# Nanobody mutations against a halobacterial toxin-antitoxin repressor

The surface covered by this nanobody (VHH) consisted of a strand near the target's N-terminus, the adjoining loops and parts of the nearby helices. The target was the cytotoxic translational repressor of a toxin-antitoxin stability system from Halobacteria. All structures and binding outcomes here were computed, and none came from an assay.

Target sequence: MSEEWTWQLRAPAKRTYDDLDEHARSRITDKLDDIVTDRWRDPDDYLEPLTGAPHSKLRIGQFRLGAECDHDDQVLDIYTIERRGGAYKPGDD

Starting nanobody: QVQLQESGGGLVQAGGSLRLSCAASGNTSSIQLMGWYRQAPGKEREFVAGITRSGSTRYADSVKGRFTISRDNAKNTVYLQMNSLKPEDTAVYYCAVRALISGPNLGSYYYWGQGTQVTVSS

The predicted pose of the binder on its target:
Amino acid sequence: MSEEWTWQLRAPAKRTYDDLDEHARSRITDKLDDIVTDRWRDPDDYLEPLTGAPHSKLRIGQFRLGAECDHDDQVLDIYTIERRGGAYKPGDD
Amino acid sequence: QVQLQESGGGLVQAGGSLRLSCAASGNTSSIQLMGWYRQAPGKEREFVAGITRSGSTRYADSVKGRFTISRDNAKNTVYLQMNSLKPEDTAVYYCAVRALISGPNLGSYYYWGQGTQVTVSS
Repeated sequence: MSEEWTWQLRAPAKRTYDDLDEHARSRITDKLDDIVTDRWRDPDDYLEPLTGAPHSKLRIGQFRLGAECDHDDQVLDIYTIERRGGAYKPGDD
Repeated sequence: QVQLQESGGGLVQAGGSLRLSCAASGNTSSIQLMGWYRQAPGKEREFVAGITRSGSTRYADSVKGRFTISRDNAKNTVYLQMNSLKPEDTAVYYCAVRALISGPNLGSYYYWGQGTQVTVSS
């Protein structure tokens, strides 16, 4: 059976997600679904590795998501959600 | 939970058409991706077509140009229009959806229909 990627917001990311408005929540989940169903690109191809950061970054609109791919289980794990222009600075990873 | 009810399968002559339907019920606001898979005798289940909540579509190479997936959001129903059917399209066709399940994490999981038989005779 061909394995299909899925995604998961871990508890810290879920708490941030739950505080967002419906439009922002839908943008995040729609993009994550697009990423894990892209047959031409591995979800890893969407991740931007950052020097010194514990996780790669994934951009969705005004948000930066800390993320990793679990290739054994084919899960895109999301650990953090941050607004661009908040705590995020270029090169601050 | 999401429940899926499939319909539209049957026997058709090669070159013919069928339209499969899959109506979702239950927690339908959690559905993100809807699609179709198929399993022929002696083969592994394979992806046929999918449509995201945003409307993006995908097709297996073997059905491109012949099959069309569409979605009626008001009815929470996904359709597979199958044209120019060939005997090698004979299979059980399964509706599948991905839905969000909320708990300590938020995850996306598959739910499957019971399957509907499509038989294409020469």

Residues are numbered sequentially along each chain, without an antibody numbering scheme. Mutations were made only in the nanobody, and each mutant was compared with the template, the best design up to that point.

## 1. Leucine 106 to tyrosine

Changing leucine 106 to tyrosine in CDR3 was predicted to weaken binding. The leucine had nestled among target Trp7, Leu9, Lys14 and Tyr17, sharing a backbone hydrogen bond with Leu9. The mutant could not be placed reliably, perhaps because a phenol ring suited that hollow poorly.

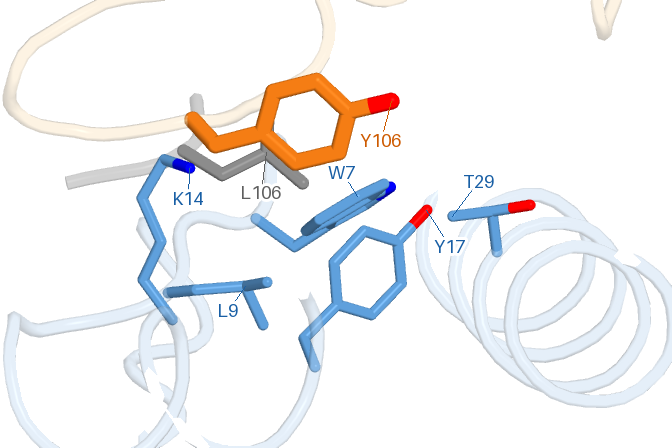
Leucine 106 to tyrosine near target Trp7, Leu9, Lys14 and Tyr17, with the old side chain gray, the new one orange and target residues blue. The close-ups each come from a single predicted structure, whose polar contacts are dashed; the text follows the consensus of the predictions, so the two can differ.

## 2. Serine 108 to threonine

Mutating serine 108 to threonine in CDR3 gave a better predicted binder, which became the template. Threonine kept serine's packing and backbone pairing with target Trp7, and traded a hydrogen bond to Thr6 for another to the Trp7 backbone. Its branched side chain may have favored a strand-like shape.

The pose also shifted. Nanobody Tyr109 gained a hydrogen bond to target Gln8, and Tyr110 settled against target Thr6. Nanobody Arg98 lost its bonds to target Trp5 and Thr6, while Leu33 left target Thr37.

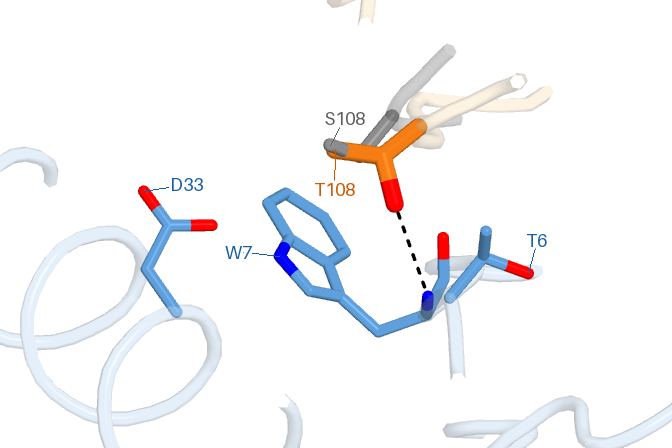
Serine 108 to threonine near target Thr6, Trp7 and Asp33.

## 3. Leucine 106 to lysine

The mutation of leucine 106 to lysine was predicted to be very damaging. No dependable pose emerged. A positive charge was probably unwelcome where leucine had lain against target Trp7 and Leu9, beside the positive Lys14.

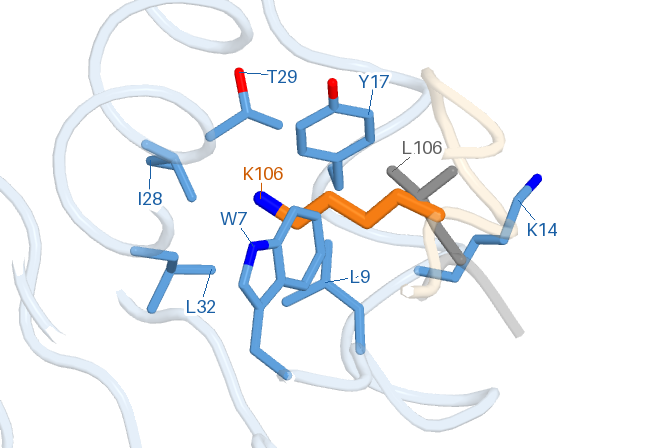
Leucine 106 to lysine, overlaid on the template's pose, near target Trp7, Leu9, Lys14 and Tyr17.

## 4. Leucine 100 to arginine

Changing leucine 100 to arginine in CDR3 was predicted to weaken binding greatly. Leucine had rested on target Trp7, and the mutant's placement was uncertain. Although arginine can stack on tryptophan, it may have been too long and polar here.

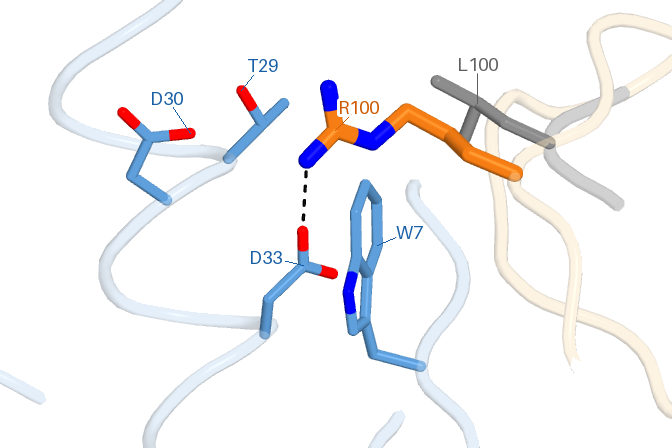
Leucine 100 to arginine near target Trp7, Asp30 and Asp33.

## 5. Tyrosine 110 to arginine

Mutating tyrosine 110 to arginine in CDR3 produced a far poorer predicted binder. The ring had lain against target Glu4 and Thr6. Arginine could in principle pair with the glutamate, but no convincing complex formed, suggesting that ring packing mattered more than opposite charge.

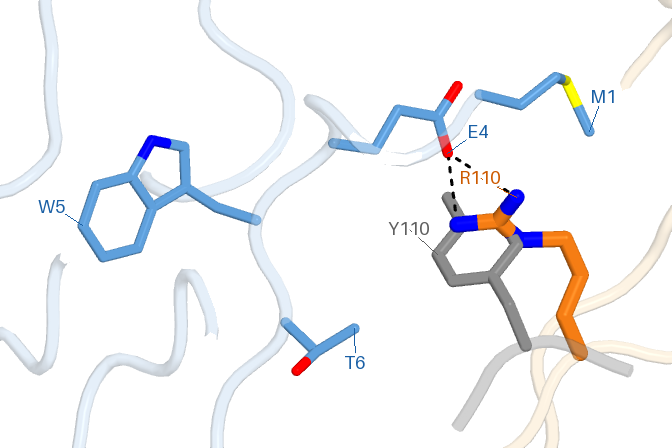
Tyrosine 110 to arginine near target Glu4, Trp5 and Thr6.

## 6. Asparagine 105 to arginine

The CDR3 mutation of asparagine 105 to arginine was predicted to be harmful. Asparagine had touched target Arg10 and hydrogen-bonded to the Ala11 backbone. Arginine bonded to target Gln8 instead, and nanobody Tyr109 lost its own bond to that residue. The new positive charge also sat close to Arg10, so repulsion probably added to the cost.

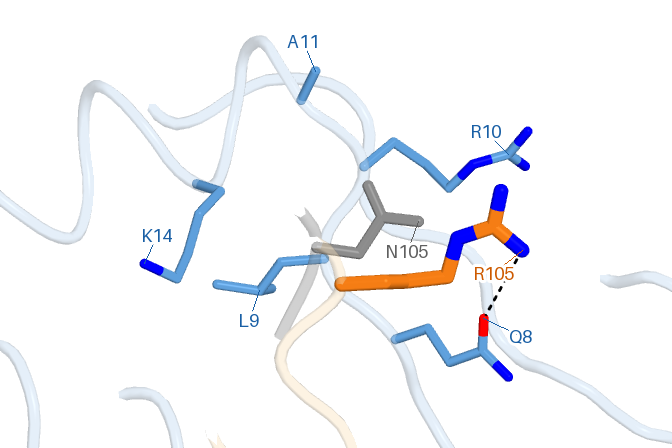
Asparagine 105 to arginine near target Gln8, Arg10 and Ala11.

## 7. Threonine 108 to leucine

Changing threonine 108 to leucine was predicted to be highly damaging. Threonine had fitted closely against the backbone of target Trp7, and the mutant had no trustworthy pose. Leucine's extra bulk and lack of a hydroxyl were both plausible causes.

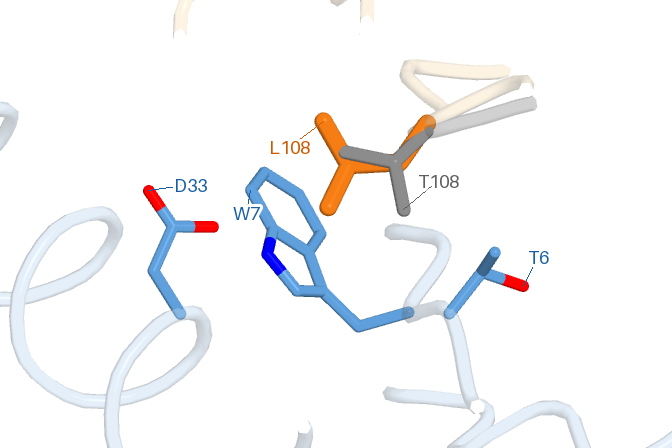
Threonine 108 to leucine near target Thr6, Trp7 and Asp33.

## 8. Leucine 106 to isoleucine

Predicted binding weakened sharply on changing leucine 106 to isoleucine. The mutant could not be positioned with confidence. These residues match in size and hydrophobicity, so branching nearer the backbone may have spoiled the fit between target Trp7 and Tyr17 or the pairing with Leu9.

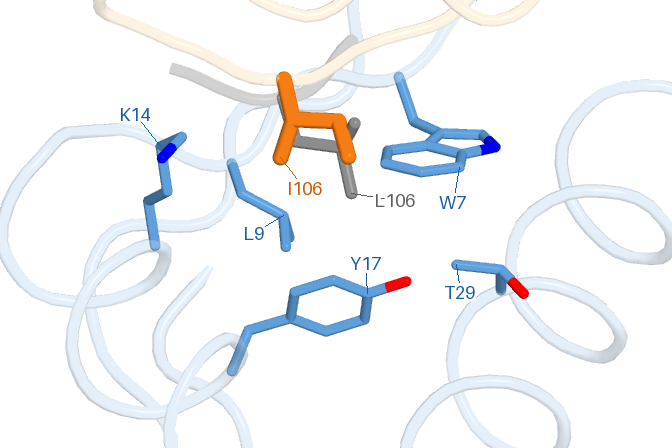
Leucine 106 to isoleucine near target Trp7, Leu9, Lys14 and Tyr17.

## 9. Leucine 106 to phenylalanine

Mutating leucine 106 to phenylalanine was predicted to be very harmful. The pose was again unreliable, although the ring was nonpolar like the leucine it replaced. Together with the tyrosine, lysine and isoleucine mutants, this suggested that the hollow beside target Trp7 and Leu9 selected for leucine's particular shape.

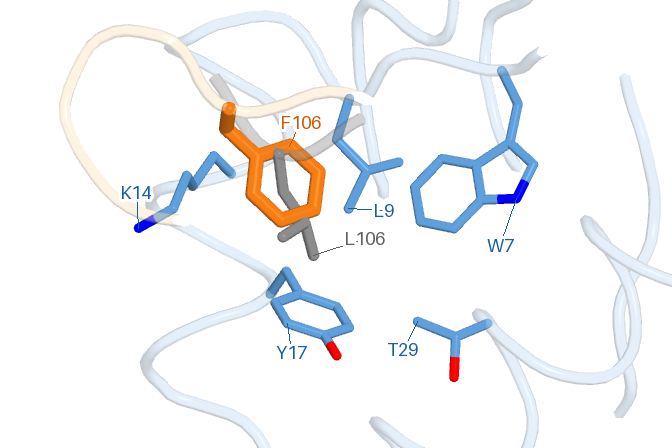
Leucine 106 to phenylalanine, overlaid on the template's pose, near target Trp7, Leu9, Lys14 and Tyr17.

## 10. Leucine 100 to valine

Changing leucine 100 to valine gave a much poorer predicted binder. Its binding arrangement was unresolved, and the shorter side chain may have failed to reach target Trp7. With arginine also disfavored, the position seemed to need a nonpolar group of leucine's length.

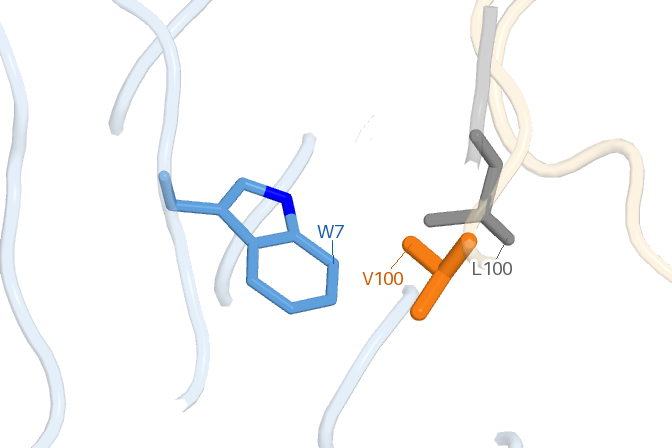
Leucine 100 to valine near target Trp7.

## 11. Tyrosine 110 to histidine

The mutation of tyrosine 110 to histidine was predicted to weaken binding. Histidine still lay against target Glu4 and Thr6, so the contacts offered no clear explanation. Its smaller, more polar ring may have covered them less well.

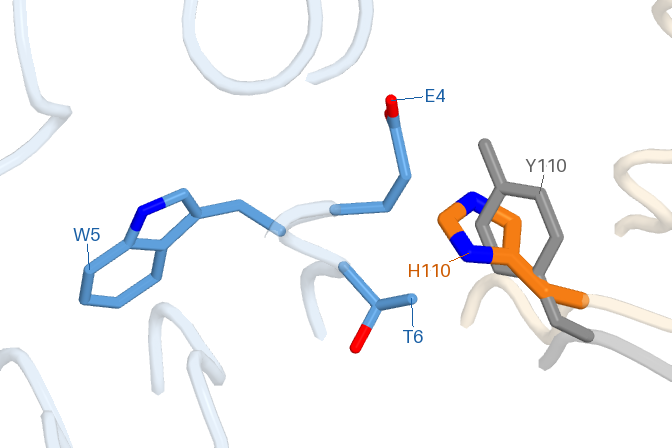
Tyrosine 110 to histidine near target Glu4, Trp5 and Thr6.

## 12. Arginine 98 to tyrosine

Changing arginine 98 to tyrosine in CDR3 was predicted to be advantageous, and the mutant became the template. Arginine had only grazed Asp33, Val36 and Thr37 on a target helix. Tyrosine packed against these residues and hydrogen-bonded to target Trp7 and Asp33, apparently bridging strand and helix. Elsewhere, nanobody Phe47 in the framework met target Arg39, and Asn105 met target Leu9.

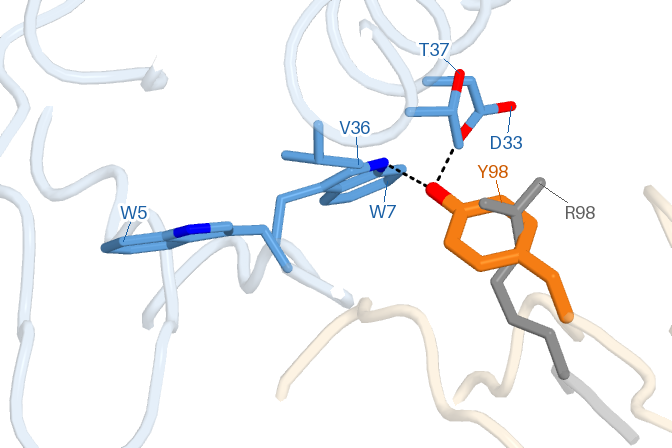
Arginine 98 to tyrosine near target Trp7, Asp33, Val36 and Thr37.

## 13. Glutamine 32 to arginine

Mutating glutamine 32 to arginine in CDR1 was predicted to strengthen binding. Glutamine had merely brushed target Asp33, whereas arginine packed on it and formed salt bridges with Asp30 and Asp33. A long, positive side chain appeared to suit this acidic helix face. The mutation was carried forward into the template.

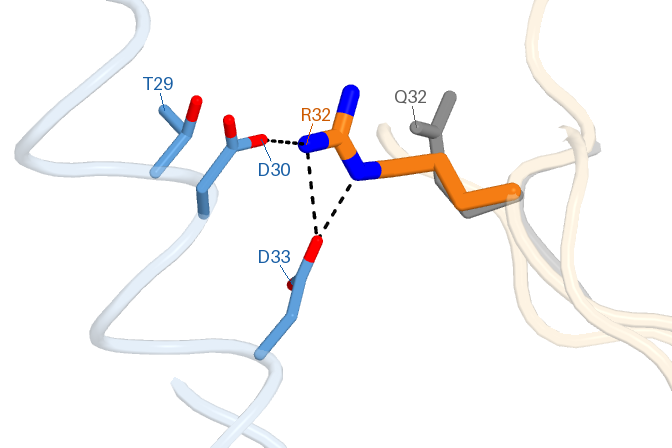
Glutamine 32 to arginine near target Thr29, Asp30 and Asp33.

## 14. Threonine 108 to leucine

In the updated template, changing threonine 108 to leucine was again predicted to be highly damaging. This time a pose was obtained. Leucine kept the packing and backbone pairing with target Trp7 but lost threonine's additional hydrogen bond.

Nanobody Tyr98 also lost its bonds to target Trp7 and Asp33 and its packing on Asp33, possibly through crowding. New contacts from nanobody Arg32 to target Thr29 and from nanobody Leu33 to target Asp33 did not compensate.

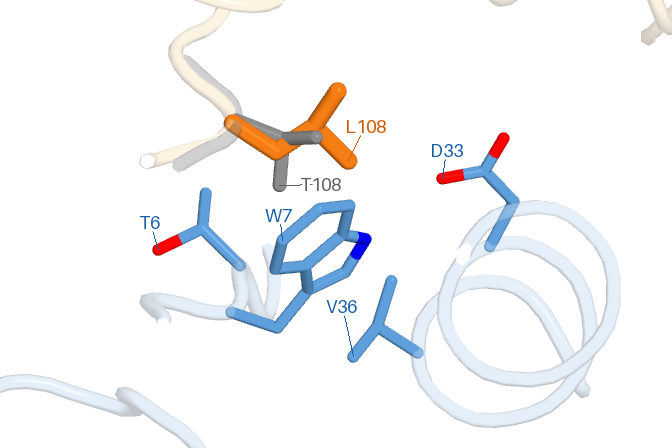
Threonine 108 to leucine near target Thr6, Trp7, Asp33 and Val36.

## 15. Tyrosine 110 to glutamate

A far poorer predicted binder resulted from changing tyrosine 110 to glutamate. No credible pose was found. The mutation removed the ring from target Glu4 and Thr6, and the new negative charge may also have repelled Glu4.

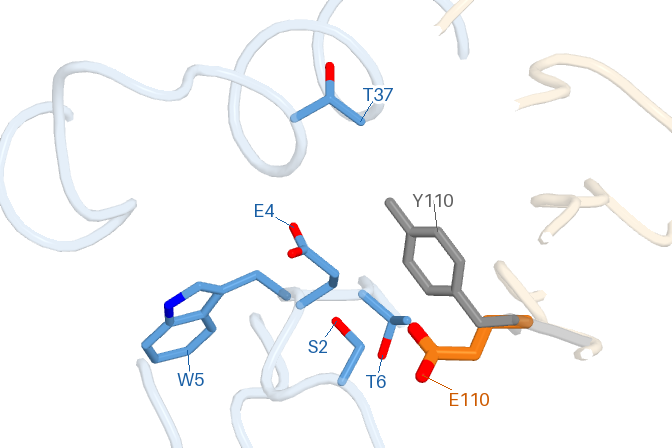
Tyrosine 110 to glutamate, overlaid on the template's pose, near target Glu4, Trp5 and Thr6.

## 16. Tyrosine 109 to serine

Mutating tyrosine 109 to serine in CDR3 was predicted to be tolerated, with binding about unchanged. Tyrosine's hydrogen bond to target Gln8 disappeared, and serine only skimmed target Thr6. Nanobody Asn105 now bonded to and packed on Gln8, which may have offset the loss. The template kept its tyrosine.

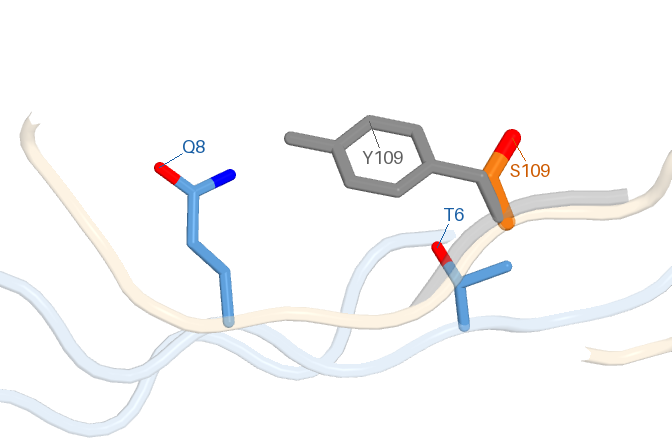
Tyrosine 109 to serine near target Thr6 and Gln8.

## 17. Tyrosine 98 to leucine

Changing tyrosine 98 to leucine was predicted to be harmful. Leucine could not reproduce the hydrogen bonds to target Trp7 and Asp33, and it made only glancing contact with Thr6, Asp33 and Thr37. Nanobody Arg32 gained a bond to target Thr29, but the loss of tyrosine's reach and hydroxyl probably outweighed it.

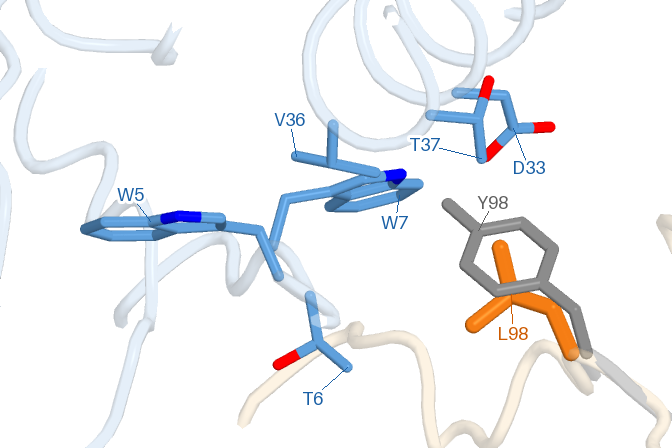
Tyrosine 98 to leucine near target Trp7, Asp33, Val36 and Thr37.

## The final design and the target's preferences

The best design came from mutant 13 and combined serine 108 to threonine, arginine 98 to tyrosine and glutamine 32 to arginine. It was a far better predicted binder than the starting nanobody, with a confidently modelled interface.

Final nanobody: QVQLQESGGGLVQAGGSLRLSCAASGNTSSIRLMGWYRQAPGKEREFVAGITRSGSTRYADSVKGRFTISRDNAKNTVYLQMNSLKPEDTAVYYCAVYALISGPNLGTYYYWGQGTQVTVSS

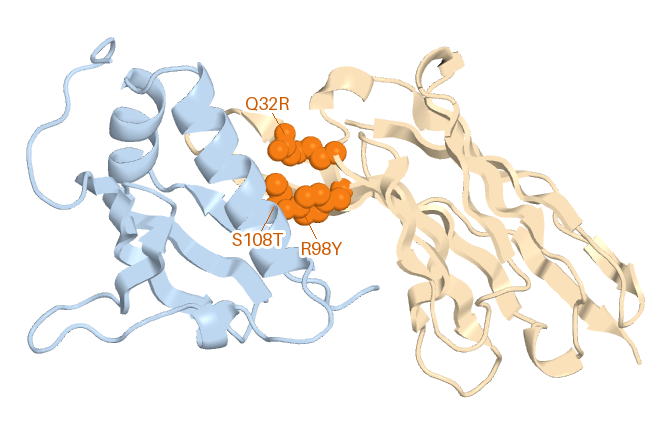
The final complex, with the target pale blue, the nanobody pale orange and the side chains that differ from the start as orange spheres.

The predictions favored a CDR3 paired with the target's strand and fitted closely around target Trp7. On the nanobody, this meant leucine at 100 and 106, a small hydroxyl-bearing threonine at 108, and tyrosine at 110 against target Glu4 and Thr6. Along the target's acidic helix, they favored Tyr98 for packing and hydrogen bonds and Arg32 for salt bridges to Asp30 and Asp33. Nanobody Asn105 suited the Arg10 loop, while position 109 accepted serine as well as tyrosine. Framework Tyr37 and Phe47 and CDR2 Arg58 also touched the target but were never varied.

The predictions argued against changing the shape or charge of either leucine, even conservatively, and against a bulky nonpolar residue at 108. They also disfavored a charged residue or smaller ring at 110, leucine at 98, and arginine at 105 beside the target's own Arg10.